# A nanobody against Selenoprotein M

The starting design is a 114-residue nanobody that sits against a strand, a loop and a helix of Selenoprotein M from Neoptera (possibly one domain of it). All structures and binding outcomes here are computed predictions, not measurements.

Target sequence: MQTCRGCSLNRLPEVKRFVMDDAPHFERLEVKFITGAPPELILLGNGDKELERIPLSNLSRQECNDLVKSKGFIRRNDKEEF

Starting design: DVQLQESGGGLVQAGGSLRLSCAASGSILSLHLIGWWRQAPGKEREFVARILDNGSIRLADSVKGRFTISIDSAENTLALQMNRLKPEDTAVYYCFALRSGQYWGQGTQVTVSS

Predicted structure:
Amino acid sequence: MQTCRGCSLNRLPEVKRFVMDDAPHFERLEVKFITGAPPELILLGNGDKELERIPLSNLSRQECNDLVKSKGFIRRNDKEEF
Amino acid sequence: DVQLQESGGGLVQAGGSLRLSCAASGSILSLHLIGWWRQAPGKEREFVARILDNGSIRLADSVKGRFTISIDSAENTLALQMNRLKPEDTAVYYCFALRSGQYWGQGTQVTVSS
Repeated sequence: MQTCRGCSLNRLPEVKRFVMDDAPHFERLEVKFITGAPPELILLGNGDKELERIPLSNLSRQECNDLVKSKGFIRRNDKEEF
Repeated sequence: DVQLQESGGGLVQAGGSLRLSCAASGSILSLHLIGWWRQAPGKEREFVARILDNGSIRLADSVKGRFTISIDSAENTLALQMNRLKPEDTAVYYCFALRSGQYWGQGTQVTVSS
């Protein structure tokens, strides 16, 4: 997953909450901060080949979680319903 | 790469029903997500309902039990059945799709009178 830490993420409070508070809890999900990058979920295949790039802007915090889970990522240390 | 066209909006009395449709230009089953957002006057756009490519459905708490979201794959359309409508459901309803980009329709007005 790639995003900037700066202006575009600050304009997206729901996505910012996902990136800062939820994304670190997903196994095998790496957060990279790249200057100027919009928030994107990047799916990698064998040899780190980019298979898909999914824009996350305009999604709610819940939709970001649901989308990541739908792609097979597992949230560790989370036995609660939220 | 995805074009969306909404229909079915209108004026309805409180307690009534409407069915919105959204026609997509590409295969609706190839989308990561398709759904409905709405925007009331003076408010930010808010989530209503969506379907993921794995068939998972989510509705906003404010519409659960009243709205139903579905896909007609034969017609390549998304539908929103809205029952027991309330004045607070008054808004422009937008179809939204997620693929290589984020795509919005033009919106359809739903007005619920008391």

Numbering is sequential along each chain and follows no antibody scheme. The binder's three binding loops, or CDRs, all take part. In CDR1, H32 meets target E52, I54 and K71. In CDR2, R50, L52, D53 and R58 face the target helix, pairing charges with its E63, D66 and K71. In CDR3, F96 and L98 cover target I54, P55, L59 and L67, while Q102 hydrogen-bonds to the target backbone.

Each candidate carries one or more swaps in the binder and is compared with the incumbent, the best design so far, from which it is made.

## The nonpolar patch and the helix

Is L98S predicted to bind better than the incumbent, worse, or the same?

Result: Worse. In CDR3, L98 rests against target I54, P55 and L67, whereas the serine candidate cannot be placed reliably on the target. A small polar side chain probably leaves this nonpolar patch poorly covered.

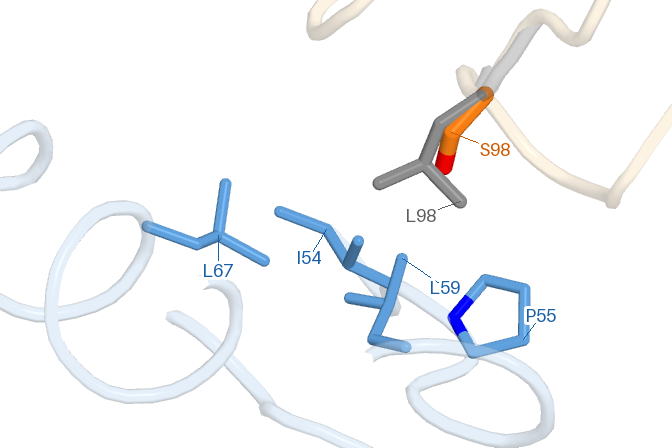
L98S laid onto the earlier design's pose, with the old side chain gray, the new one orange, and target I54, P55, L59 and L67 blue. These views use one predicted model apiece and draw its polar contacts as dashes; a bond that most other predictions lack is treated as absent in the text.

Would D53Y be expected to bind more weakly than the incumbent, or more strongly?

Result: More weakly, most likely. Binder D53 in CDR2 forms a salt bridge with target K71. With tyrosine, no dependable binding arrangement emerges. The lost negative charge is a plausible cause, though added bulk may also matter.

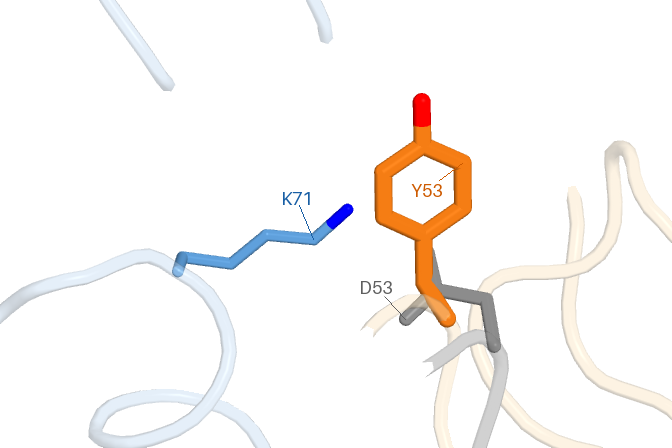
D53Y beside target K71.

Compared with the incumbent, does R50Y/S100R have improved predicted binding?

Result: Yes, by a large margin, and both swaps are carried forward. Binder R50 forms salt bridges with target E63 and D66; Y50 instead lies against both and hydrogen-bonds to D66. In CDR3, position 100 only grazes target R53 and P55 with either side chain.

Elsewhere, binder L52 and N54 gain contact with target S70, and binder R58 gains a hydrogen bond to target Q62. Binder F47 leaves target E63, and binder Q102 loses some contact with target P55 and S57. This candidate alone cannot divide the credit between its swaps.

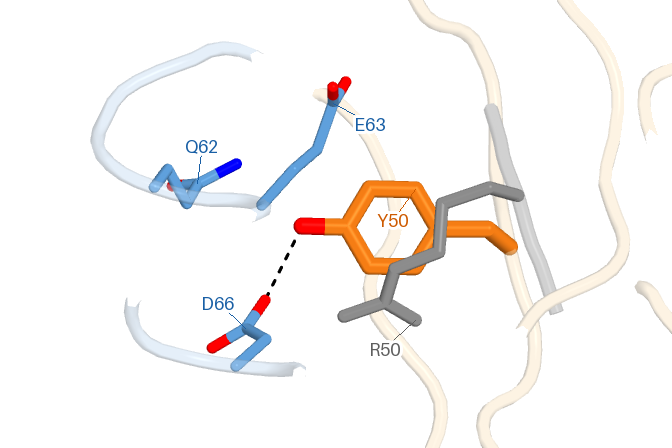
R50Y with target Q62, E63 and D66.

## The CDR3 rim and the helix face

Does R99L affect how the binder is predicted to bind?

Result: It seems to: binding improves, and L99 joins the incumbent. Both side chains merely skim target R53, I54 and P55. Meanwhile, the hydrogen bond to target Q62 passes from binder R58 to Y50. Removing a positive charge near target R53 may ease repulsion, but the direct contacts do not explain the gain.

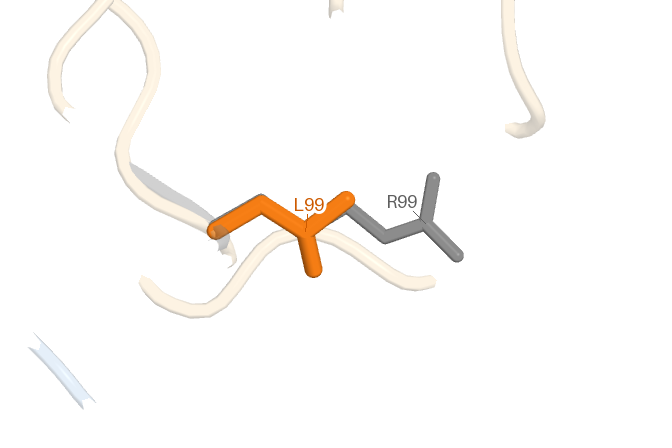
R99L, with no target residue near enough to be drawn.

For predicted binding, is L52I better than the incumbent, worse, or the same?

Result: Far worse. Binder L52 touches target D66 and S70, while isoleucine keeps only D66. New hydrogen bonds from binder D53 to target S70 and binder R58 to target Q62 do not compensate. Isoleucine branches closer to the backbone, which may spoil the fit against the helix despite its similar size and chemistry.

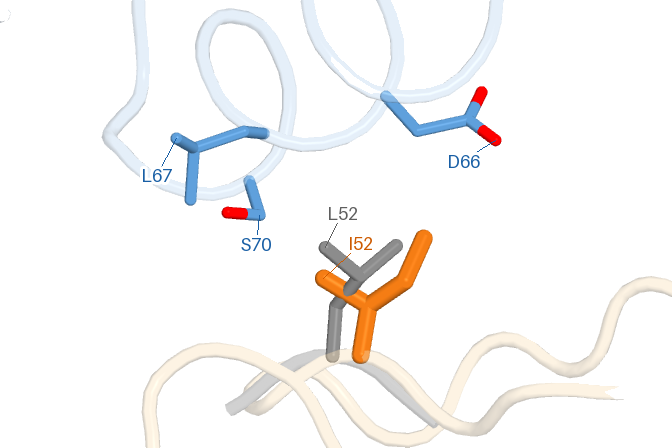
L52I with target D66, L67 and S70.

Would F96R make modelled binding weaker or stronger?

Result: Probably neither; it is roughly equal, and F96 stays. Phenylalanine rests on target L59, whereas arginine hydrogen-bonds to the backbone of target N58 and forms a salt bridge with target E63. Among other shifts, binder L98 picks up target L59, and binder H32 loses its packing against target E52 and K71. The gains and losses may cancel out.

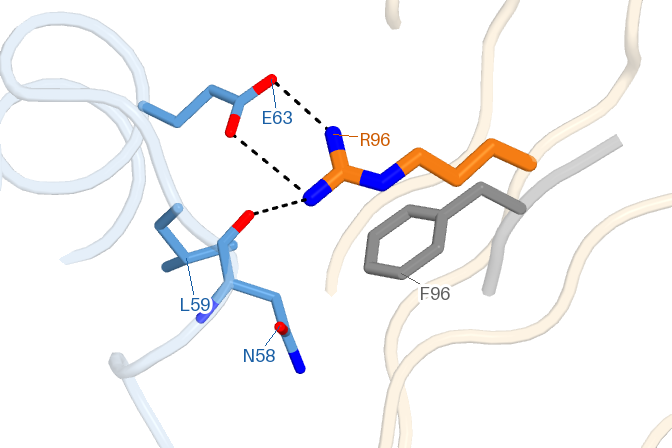
F96R with target N58, L59 and E63.

## The acidic helix surface and the CDR1 contact

Does Y50T improve predicted binding over the incumbent?

Result: No, it declines sharply. Binder Y50 lies against target E63 and D66 and hydrogen-bonds to Q62 and D66. The threonine candidate has no trustworthy placement. Threonine also carries a hydroxyl, but is probably too short to reach the same partners or cover the same surface.

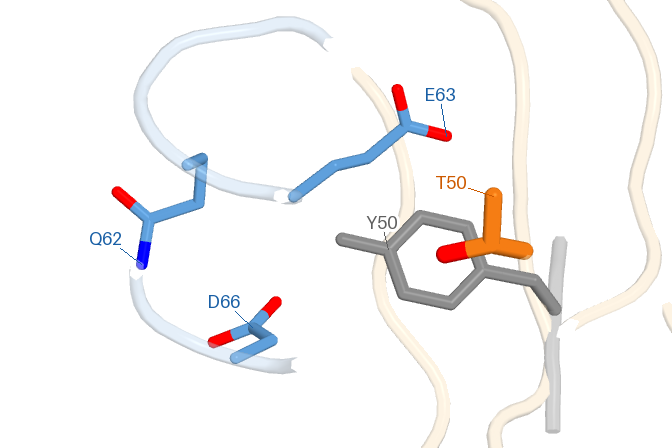
Y50T with target Q62, E63 and D66.

Does Y50K make a difference to computed binding?

Result: It seems to: binding weakens greatly. Lysine might look suited to acidic target E63 and D66, yet the prediction finds no convincing way to seat this candidate. A flexible, positively charged chain appears to be a poor substitute for tyrosine's ring and hydroxyl.

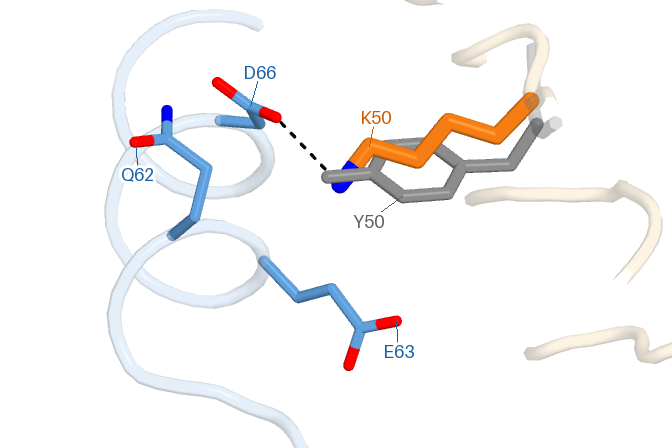
Y50K with target Q62, E63 and D66.

Is H32Y expected to bind better than the incumbent, worse, or the same?

Result: Far worse. In CDR1, H32 hydrogen-bonds to target E52 and K71, linking the strand to the helix. Tyrosine still rests against target E52, I54 and K71 and keeps the bond to E52, but loses the bond to K71. Histidine's compact ring, able to donate and accept at separate nitrogens, probably suits this gap better.

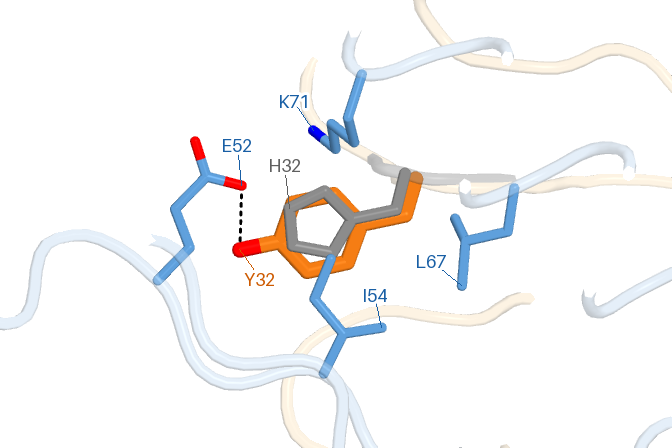
H32Y with target E52, I54, L67 and K71.

Would Y50R, which restores the starting residue, give weaker or stronger predicted binding?

Result: Much weaker, most likely. Arginine regains salt bridges with target E63 and D66, but gives up tyrosine's hydrogen bond to Q62 and its packing against D66. Among other changes, binder L52 loses target S70 and binder W37 loses target E63. With position 50 now isolated, the comparison suggests that fit matters more here than complementary charge.

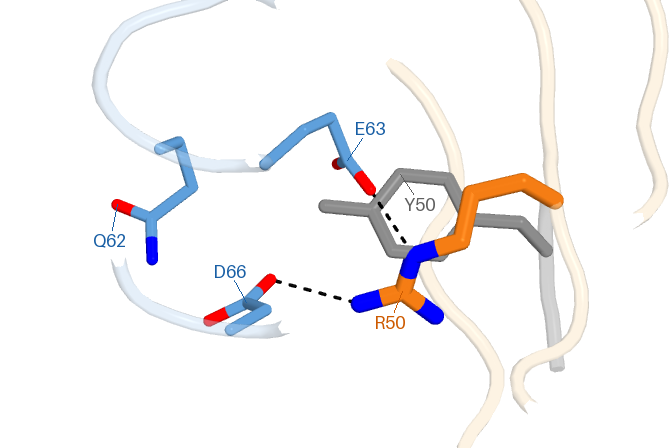
Y50R with target Q62, E63 and D66.

## The CDR2 contacts and the target's strand and loop

Set against the incumbent, does D53Q/R58Q show improved modelled binding?

Result: No, it declines. Binder Q53 offers target K71 a hydrogen bond in place of a salt bridge. Binder Q58 still touches target Q62 but loses arginine's packing and salt bridge with D66. Binder Y50 also loses its bond to target Q62. The charge pairs probably help, though their separate contributions are unresolved.

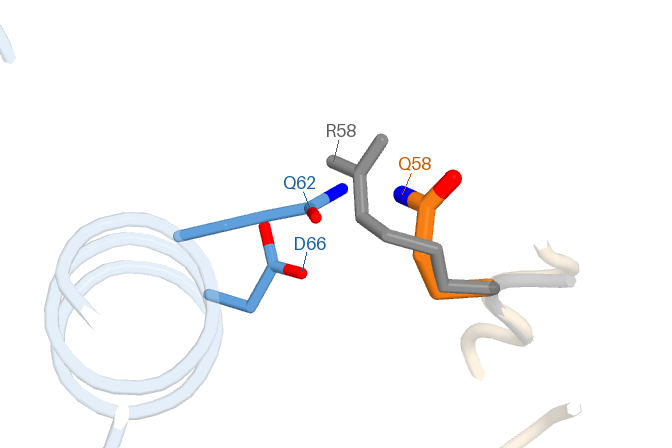
R58Q with target Q62 and D66.

Does Q102E affect predicted binding?

Result: It seems to: binding weakens a great deal. Binder Q102 hydrogen-bonds to the backbone of target P55 and S57. Glutamate moves to target N58, touching it and bonding to its backbone and side chain. Charged glutamate cannot donate hydrogen bonds to backbone carbonyls as glutamine can, which may explain the loss.

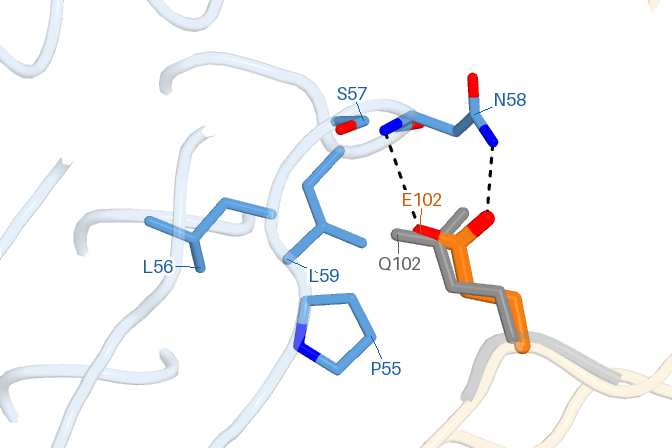
Q102E beside target P55 through L59.

Is L52H/R58K better than the incumbent, worse, or the same in computed binding?

Result: Far worse. In the incumbent, binder L52 lies against target D66 and S70, and binder R58 touches target Q62 and forms a salt bridge with D66. The candidate's placement is too uncertain to read new contacts. Histidine may fit poorly, or lysine may fail to replace arginine's broad charged tip; neither swap can be singled out.

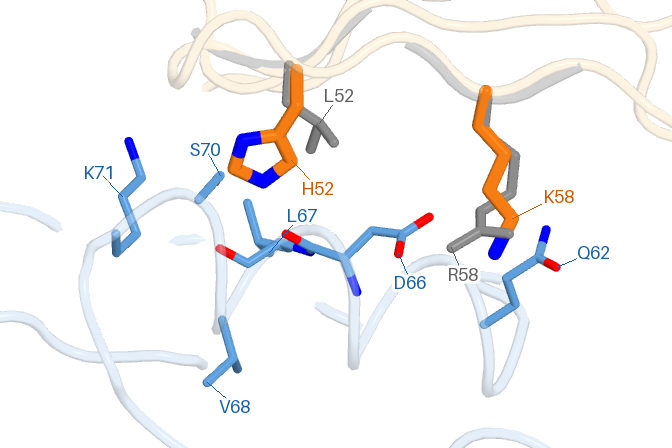
L52H/R58K laid onto the earlier design's pose, with target Q62, D66, L67, V68, S70 and K71.

Would Y50N be expected to bind more weakly or more strongly?

Result: Much more weakly, most likely. No reliable complex emerges to show what replaces tyrosine's contacts with target Q62, E63 and D66. Asparagine can form hydrogen bonds but, like threonine, lysine and arginine, lacks the aromatic ring that this position appears to favor.

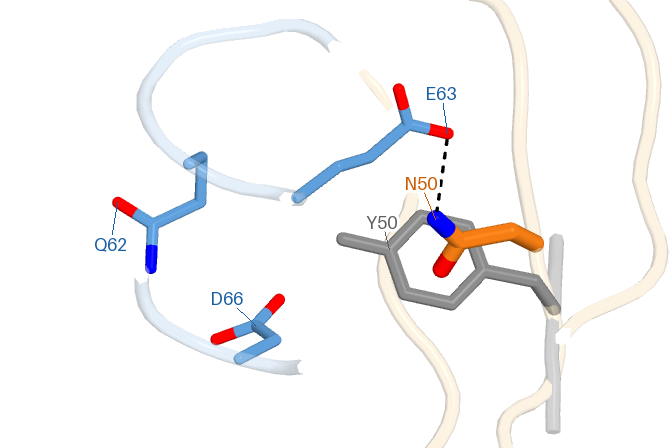
Y50N with target Q62, E63 and D66.

Compared with the incumbent, does Q102N improve predicted binding?

Result: No, it declines. Asparagine touches target N58 but loses the backbone bonds to target P55 and S57. Binder L98 gains contact with target L59, while binder Y50 loses its bond to target Q62. The amide is retained on a chain one carbon shorter, so reach seems to matter along with chemistry.

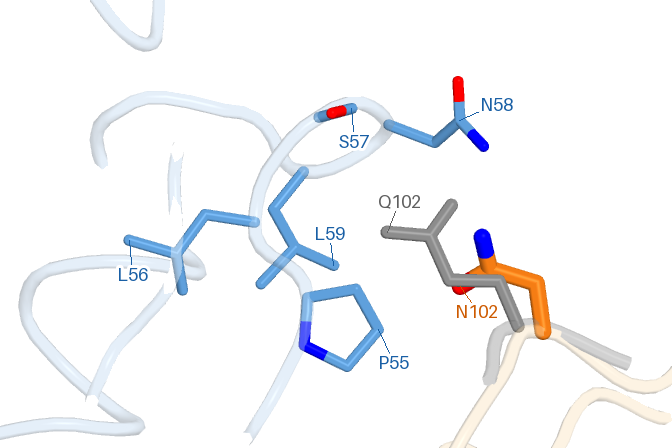
Q102N beside target P55 through L59.

Does Y50R/Q102K change modelled binding?

Result: It seems to: binding weakens severely. The swaps remove both the tyrosine against the target helix and the glutamine bonded to target P55 and S57, and the candidate finds no clear seat. Y50R is very costly alone, so the effect of Q102K remains unknown.

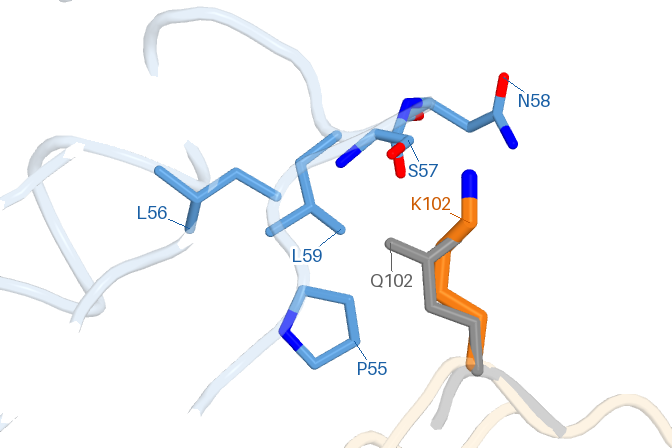
Q102K laid onto the earlier design's pose, beside target P55 through L59.

Is R100S predicted to bind better than the incumbent, worse, or the same?

Result: About the same, so R100 stays. Either side chain only brushes target R53 and P55. Together with the cost of restoring R50, this points to R50Y as the source of the earlier R50Y/S100R gain.

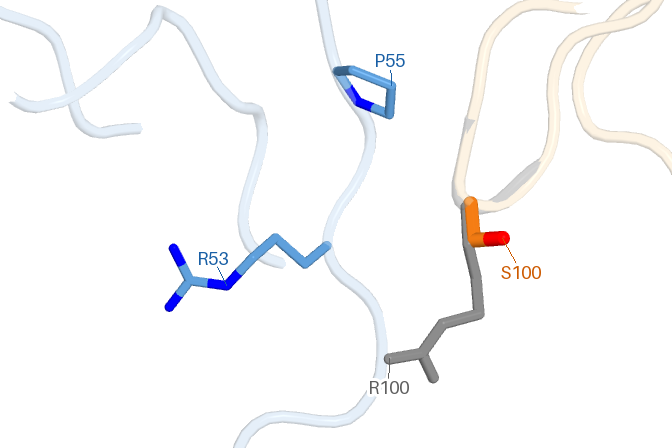
R100S with target R53 and P55.

## The whole interface

The best design overall carries R50Y/R99L/S100R. It is predicted to bind far better than the starting design, with moderate confidence in the modelled interface.

Final design: DVQLQESGGGLVQAGGSLRLSCAASGSILSLHLIGWWRQAPGKEREFVAYILDNGSIRLADSVKGRFTISIDSAENTLALQMNRLKPEDTAVYYCFALLRGQYWGQGTQVTVSS

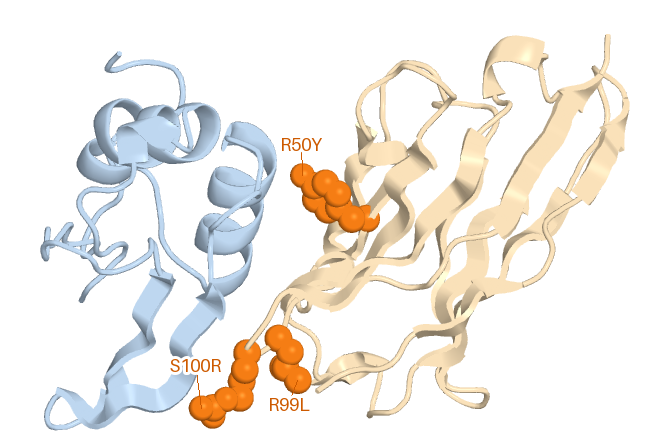
The final complex, with the target pale blue, the binder pale orange, and side chains that differ from the start as orange spheres.

Along the target helix, the predictions favor tyrosine at binder position 50, combining ring packing with hydrogen bonds to target Q62 and D66. Shorter polar or positively charged replacements fare much worse, despite the acidic surface. Nearby, the predictions prefer leucine to isoleucine at binder position 52, and support keeping the charges of binder D53 and R58 opposite target K71 and D66, although R58 is only ever changed alongside another residue.

Toward the strand and loop, they favor histidine at binder position 32 to bridge target E52 and K71, and nonpolar leucine at 98 to cover target I54, P55 and L67. Binder position 102 does best with glutamine, a neutral amide long enough to reach the backbone of target P55 and S57. The swaps to avoid here are H32Y, L98S, Q102E and Q102N.

There is more freedom elsewhere in the binder's CDR3: position 96 accepts phenylalanine or arginine, and 100 accepts serine or arginine. At 99, the predictions favor leucine over arginine, even though it has little direct contact with the target.